# Side-chain variants of a minibinder against a Halioglobus cystatin domain

The target was a cystatin domain-containing protein from Halioglobus.

Target sequence: MSPFCSDGKAMPGGWRSAEVSEEAKVALDFVVERMNSAANVQEILAVKMQVVAGLNYAIDFQLDNGEIWNTRVYQDLKGNFEMTQPAKRGSMSDGCPQ

Starting binder sequence: SQLLNDRELFERFARETREGARTGDPRPFADFMGISVRTARAILDEFAKDAAGMSERETERLLRTMHRLFKALGLMREYMQ

Computed backbone of the complex, before any changes:
């Protein structure tokens, strides 16, 4: 089960909703540069963050072609990024039980 | 908790990180950061690994990066002025 199915309440694994910080924007830019899309980011819809030995980000975003995508990125203590889930269509909470 | 300006917050963060890595006790760092003991241990272990062989100047640079990243994500907010 996705850790994001309990949105607005305690999320498992130490995930929590976060503000759209400059660091989150840089993490998303790292992913978007590597997408097979000419569309630009129109809006970041949600950021979830998990503190590990570094930072895990889960980001829902909308492109200016109207498509909604999600991705996961790891950032180590030195600030280096690693894509842990490439951008894929849909929200991070898709497929949750109703 | 005691409110700290940004310089004081960094100095506290750096002290708690170095001390946790030196002693192997993650609990003071976990308490300061507001994170689990397990996560604190993981961060401190990674810090110790990254800092091995670094000069003091390089170690301070690493600590400043860590401080910036964690602060930007809303950690340590209860200590900030």
């Amino acid at each position: 089960m996705s850790p994001f199915c309990s949105d607005g309440k305690a999320m498992p694994g130490g995930w929590r909703s976060a503000e759209v910080s400059e660091e989150a924007k840089v993490a998303l830019d790292f992913v978007v540069e590597r997408m097979n899309s000419a569309a630009n980011v129109q809006e970041i819809l949600a950021v979830k963050m998990q503190v590990v030995a570094g930072l895990n980000y889960a980001i829902d975003f909308q492109l200016d072609n109207g498509e909604i995508w999600n991705t996961r990125v790891y950032q180590d203590l030195k600030g280096n990024f690693e894509m842990t889930q490439p951008a894929k269509r849909g929200s991070m909470s898709d497929g949750c039980p109703q | 908790s005691q409110l700290l300006n940004d310089r004081e917050l960094f100095e506290r963060f750096a002290r708690e990180t170095r001390e946790g890595a030196r002693t192997g006790d993650p609990r003071p760092f976990a308490d300061f950061m507001g994170i689990s003991v397990r996560t604190a241990r993981a961060i401190l272990d990674e810090f110790a690994k990254d800092a091995a062989g670094m000069s003091e100047r390089e170690t301070e640079r690493l600590l400043r990066t860590m401080h910036r990243l964690f602060k930007a994500l809303g950690l340590m907010r209860e200590y900030m002025q």

All structures and binding outcomes described here were computed, and none was measured.

## Trial 1: M to Y at position 66

Due to the mutation of M to Y at position 66, the predicted interaction was undermined. Both side chains reached from helix 4 to target L77, but with tyrosine, binder L62 lost target L77 and K78, and binder E46 lost target A53. Although contacts formed elsewhere, the rigid ring may have unsettled its neighbours. The starting design remained the baseline.

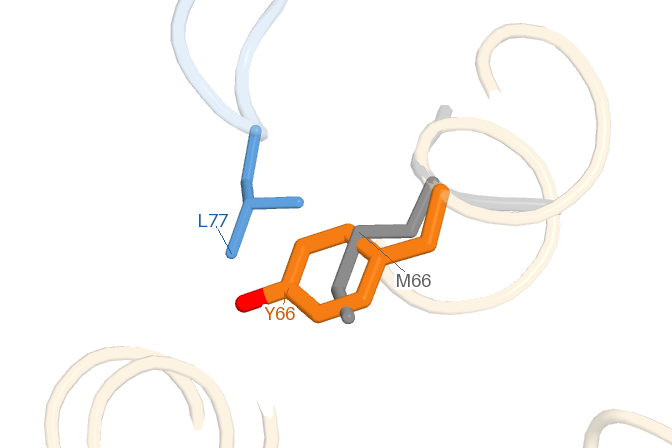
M to Y at position 66 beside target L77, with the old side chain gray, the new one orange and the target blue. In every panel, a dashed line is a polar contact in that particular model; the discussion ignores those that don't recur across predictions.

## Trial 2: A to G at position 42

The variant with A to G at position 42 was expected to bind less tightly than the baseline. Either residue in this helix 3 position only grazed target A53, while binder L69 lost target E23 in the variant. Glycine's flexibility may have loosened the helix, and alanine was retained.

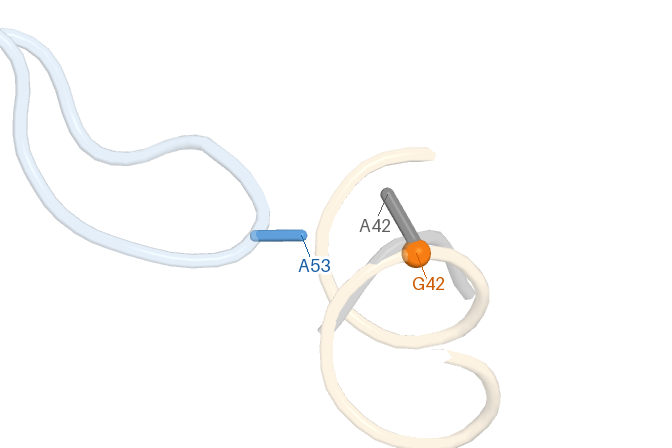
A to G at position 42, with target A53.

## Trial 3: E to D at position 46

Changing E to D at position 46 was predicted to leave the binder much less able to bind. Glutamate in helix 3 had rested against target A53 and L77, whereas the variant could not be placed reliably and was dropped. Aspartate holds its charge nearer the backbone and suits helices poorly, either of which might have mattered.

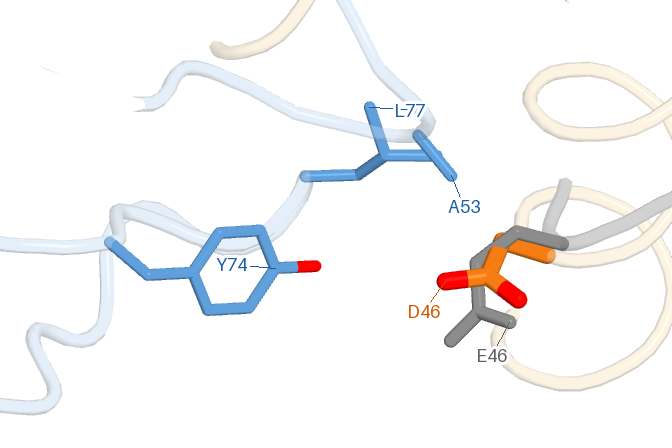
E to D at position 46, with target A53, Y74 and L77.

## Trial 4: A to L at position 42

The computed verdict on A to L at position 42 was greatly reduced binding. Alanine had only brushed target A53, yet leucine gave no dependable arrangement of the complex. Together with the glycine result, this suggested a need for a small, helix-forming residue. Alanine stayed.

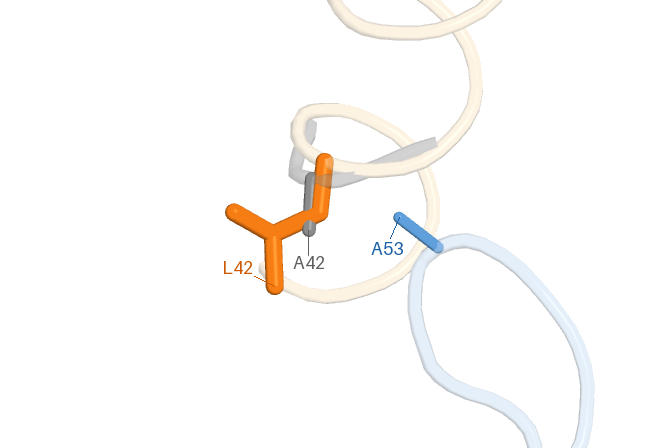
A to L at position 42, with target A53.

## Trial 5: L to T at position 69

In the model, L to T at position 69 strongly disfavored complex formation. Leucine had extended from helix 4 to target E23, L55 and Q75; the variant's placement was uncertain, and it was set aside. Short, polar, beta-branched threonine probably could not cover the same surface.

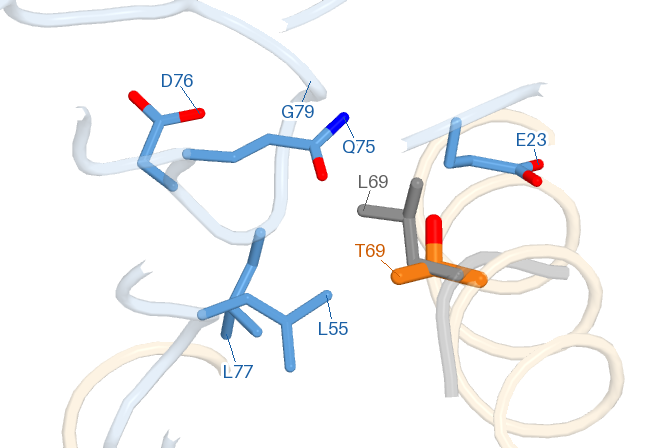
L to T at position 69, with target residues including E23, L55 and Q75.

## Trial 6: G to E at position 74

For predicted binding, G to E at position 74 was beneficial. The loop glycine had made no lasting contact, and glutamate lay near target E19. Like charges repel, so the contacts did not explain the gain. This variant became the baseline.

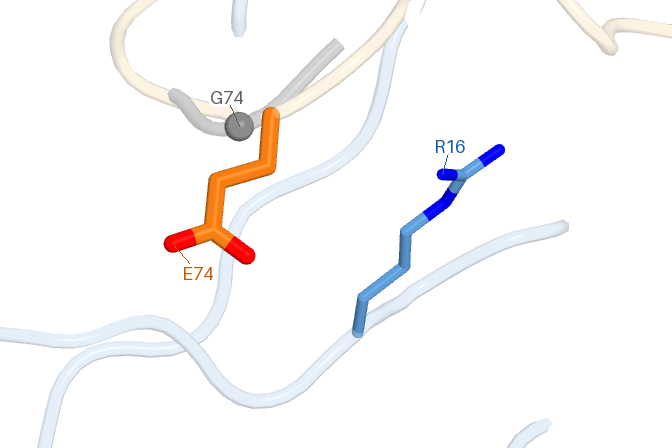
G to E at position 74, with target R16.

## Trial 7: T to Y at position 65

With T to Y at position 65, the modelled interaction was severely undermined. Threonine in helix 4 had lain against target K78, and the variant found no well-defined binding mode. The aromatic ring was perhaps too bulky for this spot, and the baseline stood.

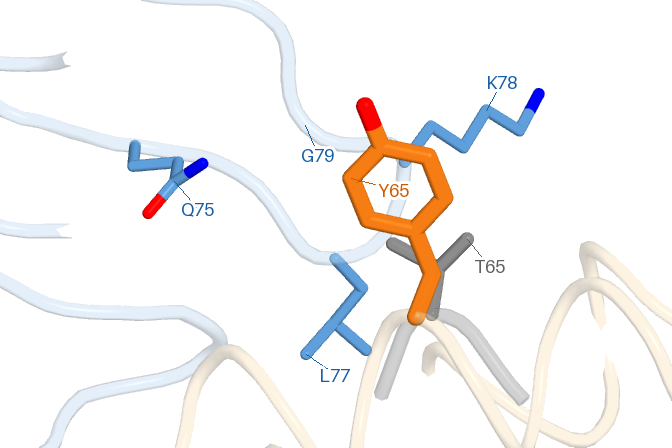
T to Y at position 65, with target Q75, L77, K78 and G79.

## Trial 8: G to W at position 34 and I to V at position 43

The variant with G to W at position 34 and I to V at position 43 was expected to bind far less tightly than the baseline. The loop glycine had skimmed target R16, and the helix 3 isoleucine had met target L77. No trustworthy complex emerged, and neither mutation was kept. A crowded loop, reduced nonpolar contact or both could have been responsible.

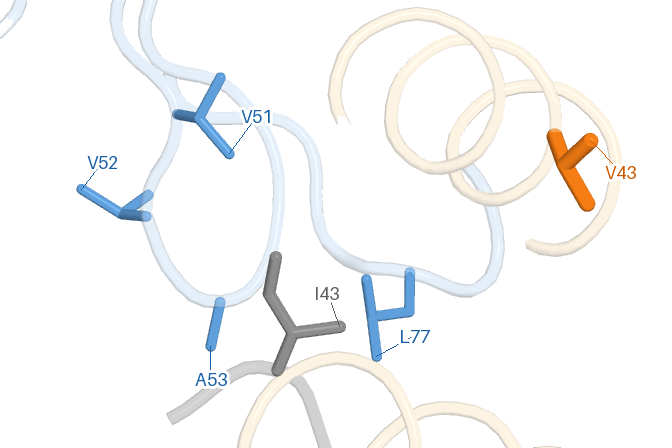
I to V at position 43, overlaid on the earlier design's pose, with target V51, V52, A53 and L77.

## Trial 9: I to S at position 43

Changing I to S at position 43 was predicted to leave the binder far less able to bind. Isoleucine had offered target L77 a hydrophobic partner, a role that small, polar serine presumably could not fill. The variant's contacts could not be assigned with confidence, and it was discarded.

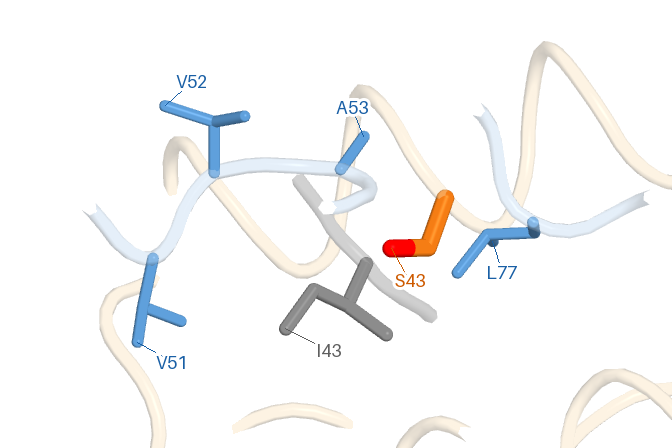
I to S at position 43, with target V51, V52, A53 and L77.

## Trial 10: F to M at position 70

The computed verdict on F to M at position 70 was sharply reduced binding. From helix 4, phenylalanine had spanned target V51, L55 and L77, of which methionine kept only V51. The broad ring seemed necessary to bridge this hydrophobic patch, and it was retained.

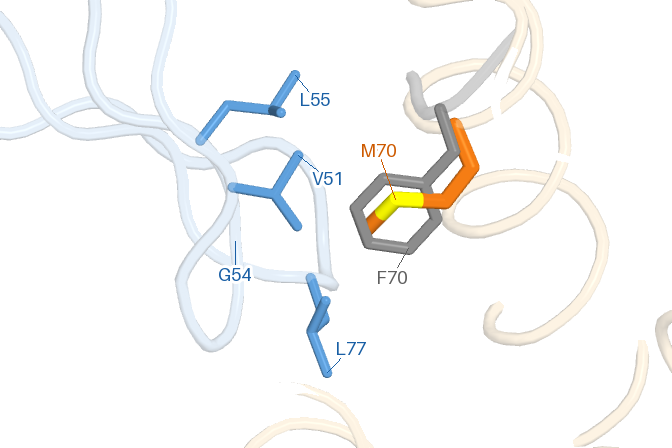
F to M at position 70, with target V51, G54, L55 and L77.

## Trial 11: L to M at position 69 and L to S at position 75

Together, L to M at position 69 and L to S at position 75 were predicted to favor complex formation. In the baseline, binder L69 touched target E23 and Q75; the longer, flexible methionine lay along target G54, L55, Q75, D76 and L77. Serine in helix 5 gave up leucine's contact with target V51 and just reached target R16.

Elsewhere, binder G34 gained a backbone hydrogen bond to target R16, binder I35 met target V51, and binder E74 no longer sat near target E19. Neither mutation could be credited alone, and both entered the baseline.

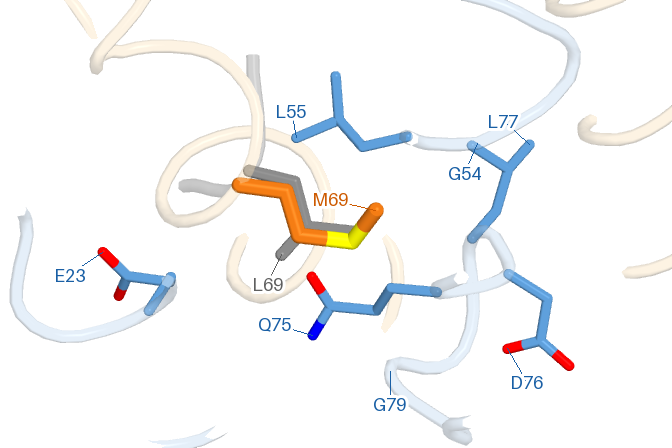
L to M at position 69, with target residues including G54, L55, Q75, D76 and L77.

## Trial 12: E to G at position 74

For predicted binding, reverting E to G at position 74 was detrimental. Glutamate had no persistent target partner, and glycine only grazed target R16, so contacts again offered no explanation. An effect on loop shape was possible. Glutamate stayed.

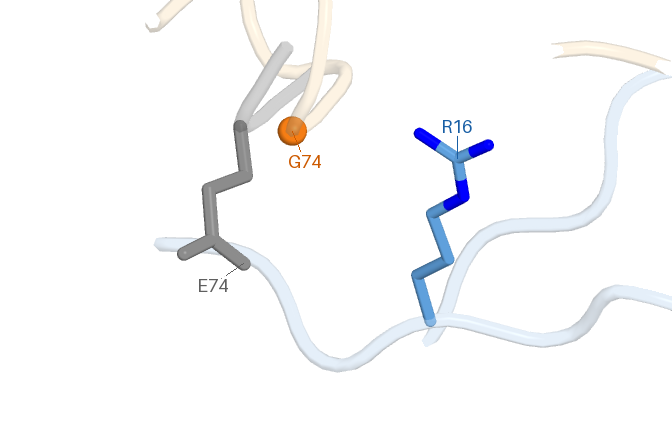
E to G at position 74, with target R16.

## Trial 13: A to W at position 72

After the mutation of A to W at position 72, the predicted interaction was essentially undisturbed. Alanine in helix 4 had touched target M49, and tryptophan added target R16, V51 and L55. However, binder L73 lost target M49 and binder R77 lost target E19, so gains and losses may have cancelled. The baseline was unchanged.

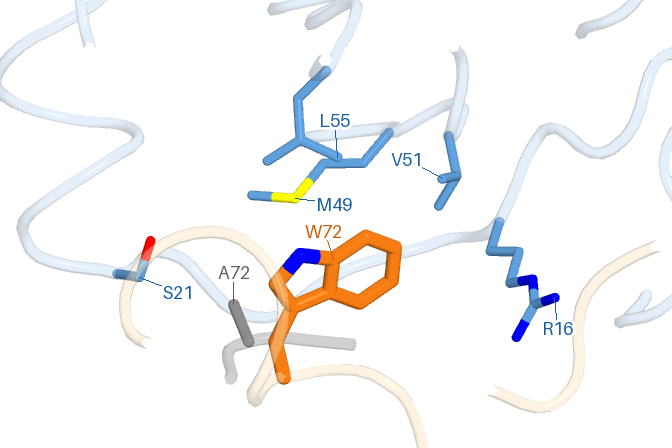
A to W at position 72, with target R16, S21, M49, V51 and L55.

## Trial 14: L to A at position 73

The variant with L to A at position 73 was expected to bind more tightly than the baseline. Leucine in helix 4 had contacted target M49 and V51, whereas alanine met M49 and L55. Binder I43 gained target V52 and binder A72 shifted from target M49 to E23, though some neighbouring contacts lapsed. The smaller side chain may have let the helices settle more comfortably, and it was carried forward.

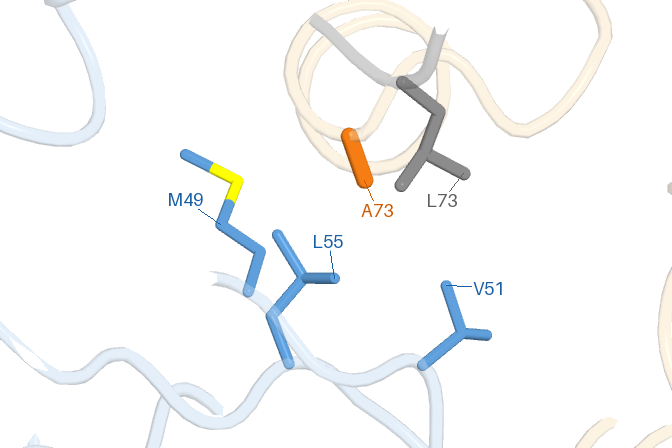
L to A at position 73, with target M49, V51 and L55.

## Trial 15: E to A at position 46 and S to A at position 75

Combining E to A at position 46 with S to A at position 75 was predicted to leave the binder about as able to bind. Binder A46 still touched target L77. Position 75 lost its faint contacts with target R16 and V51, while binder E74 formed a salt bridge with target R16. The charge at position 46 appeared dispensable, at least in this pairing. Neither mutation was adopted.

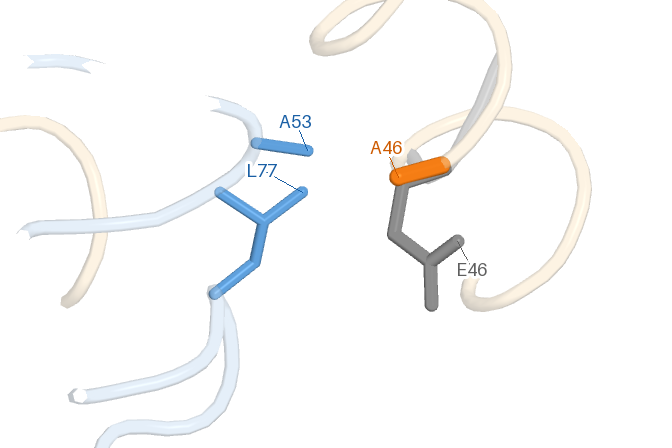
E to A at position 46, with target A53 and L77.

## Trial 16: I to W at position 43 and E to F at position 46

The computed verdict on I to W at position 43 with E to F at position 46 was greatly reduced binding. Both positions kept target L77, and tryptophan also reached target V51 and G54 and hydrogen-bonded to the backbone of target V52. Yet binder D50 lost target K78, and binder L62 lost target L77 and K78. The added bulk may have pried that edge open, though the mutations' effects could not be separated. The baseline was kept.

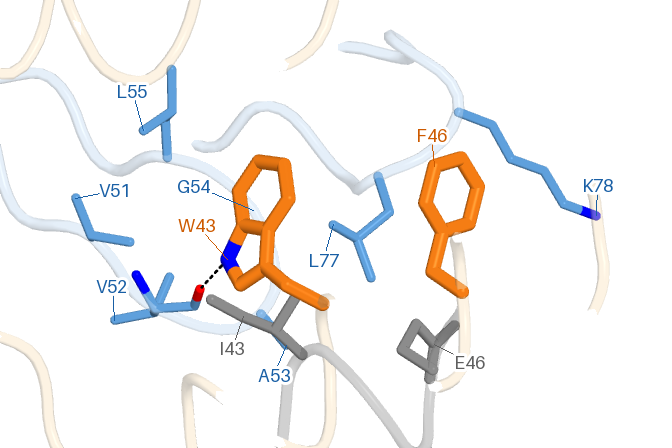
I to W at position 43 and E to F at position 46, with target residues including V51, V52, G54, L77 and K78.

## The final design and the target's preferences

The best design came from trial 14 and was predicted to bind far better than the start. It carried L to M at position 69, L to A at position 73, G to E at position 74 and L to S at position 75, and its interface was modelled with confidence.

Final binder sequence: SQLLNDRELFERFARETREGARTGDPRPFADFMGISVRTARAILDEFAKDAAGMSERETERLLRTMHRMFKAAESMREYMQ

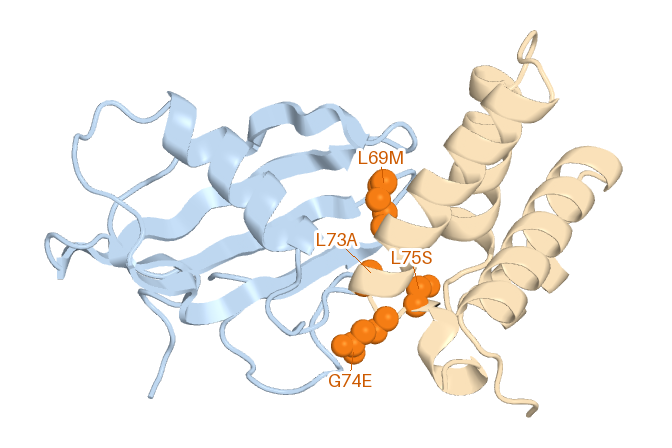
The final complex, with the target pale blue, the binder pale orange and side chains differing from the start as orange spheres.

The predictions favored hydrophobic coverage of target V51, L55 and L77, supplied by isoleucine at binder position 43, phenylalanine at 70 and a long nonpolar side chain at 69. Around this core, the backbone of binder G34 hydrogen-bonded to target R16, binder R68 formed a salt bridge with target E23, and binder D50, L62 and T65 flanked target K78.

Elsewhere on the binder, they favored alanine at 42 and 73, glutamate over glycine at 74, and serine at 75 when paired with methionine at 69. They disfavored short polar residues at 43 and 69, aspartate at 46, tyrosine at 65 or 66, and paired aromatics at 43 and 46.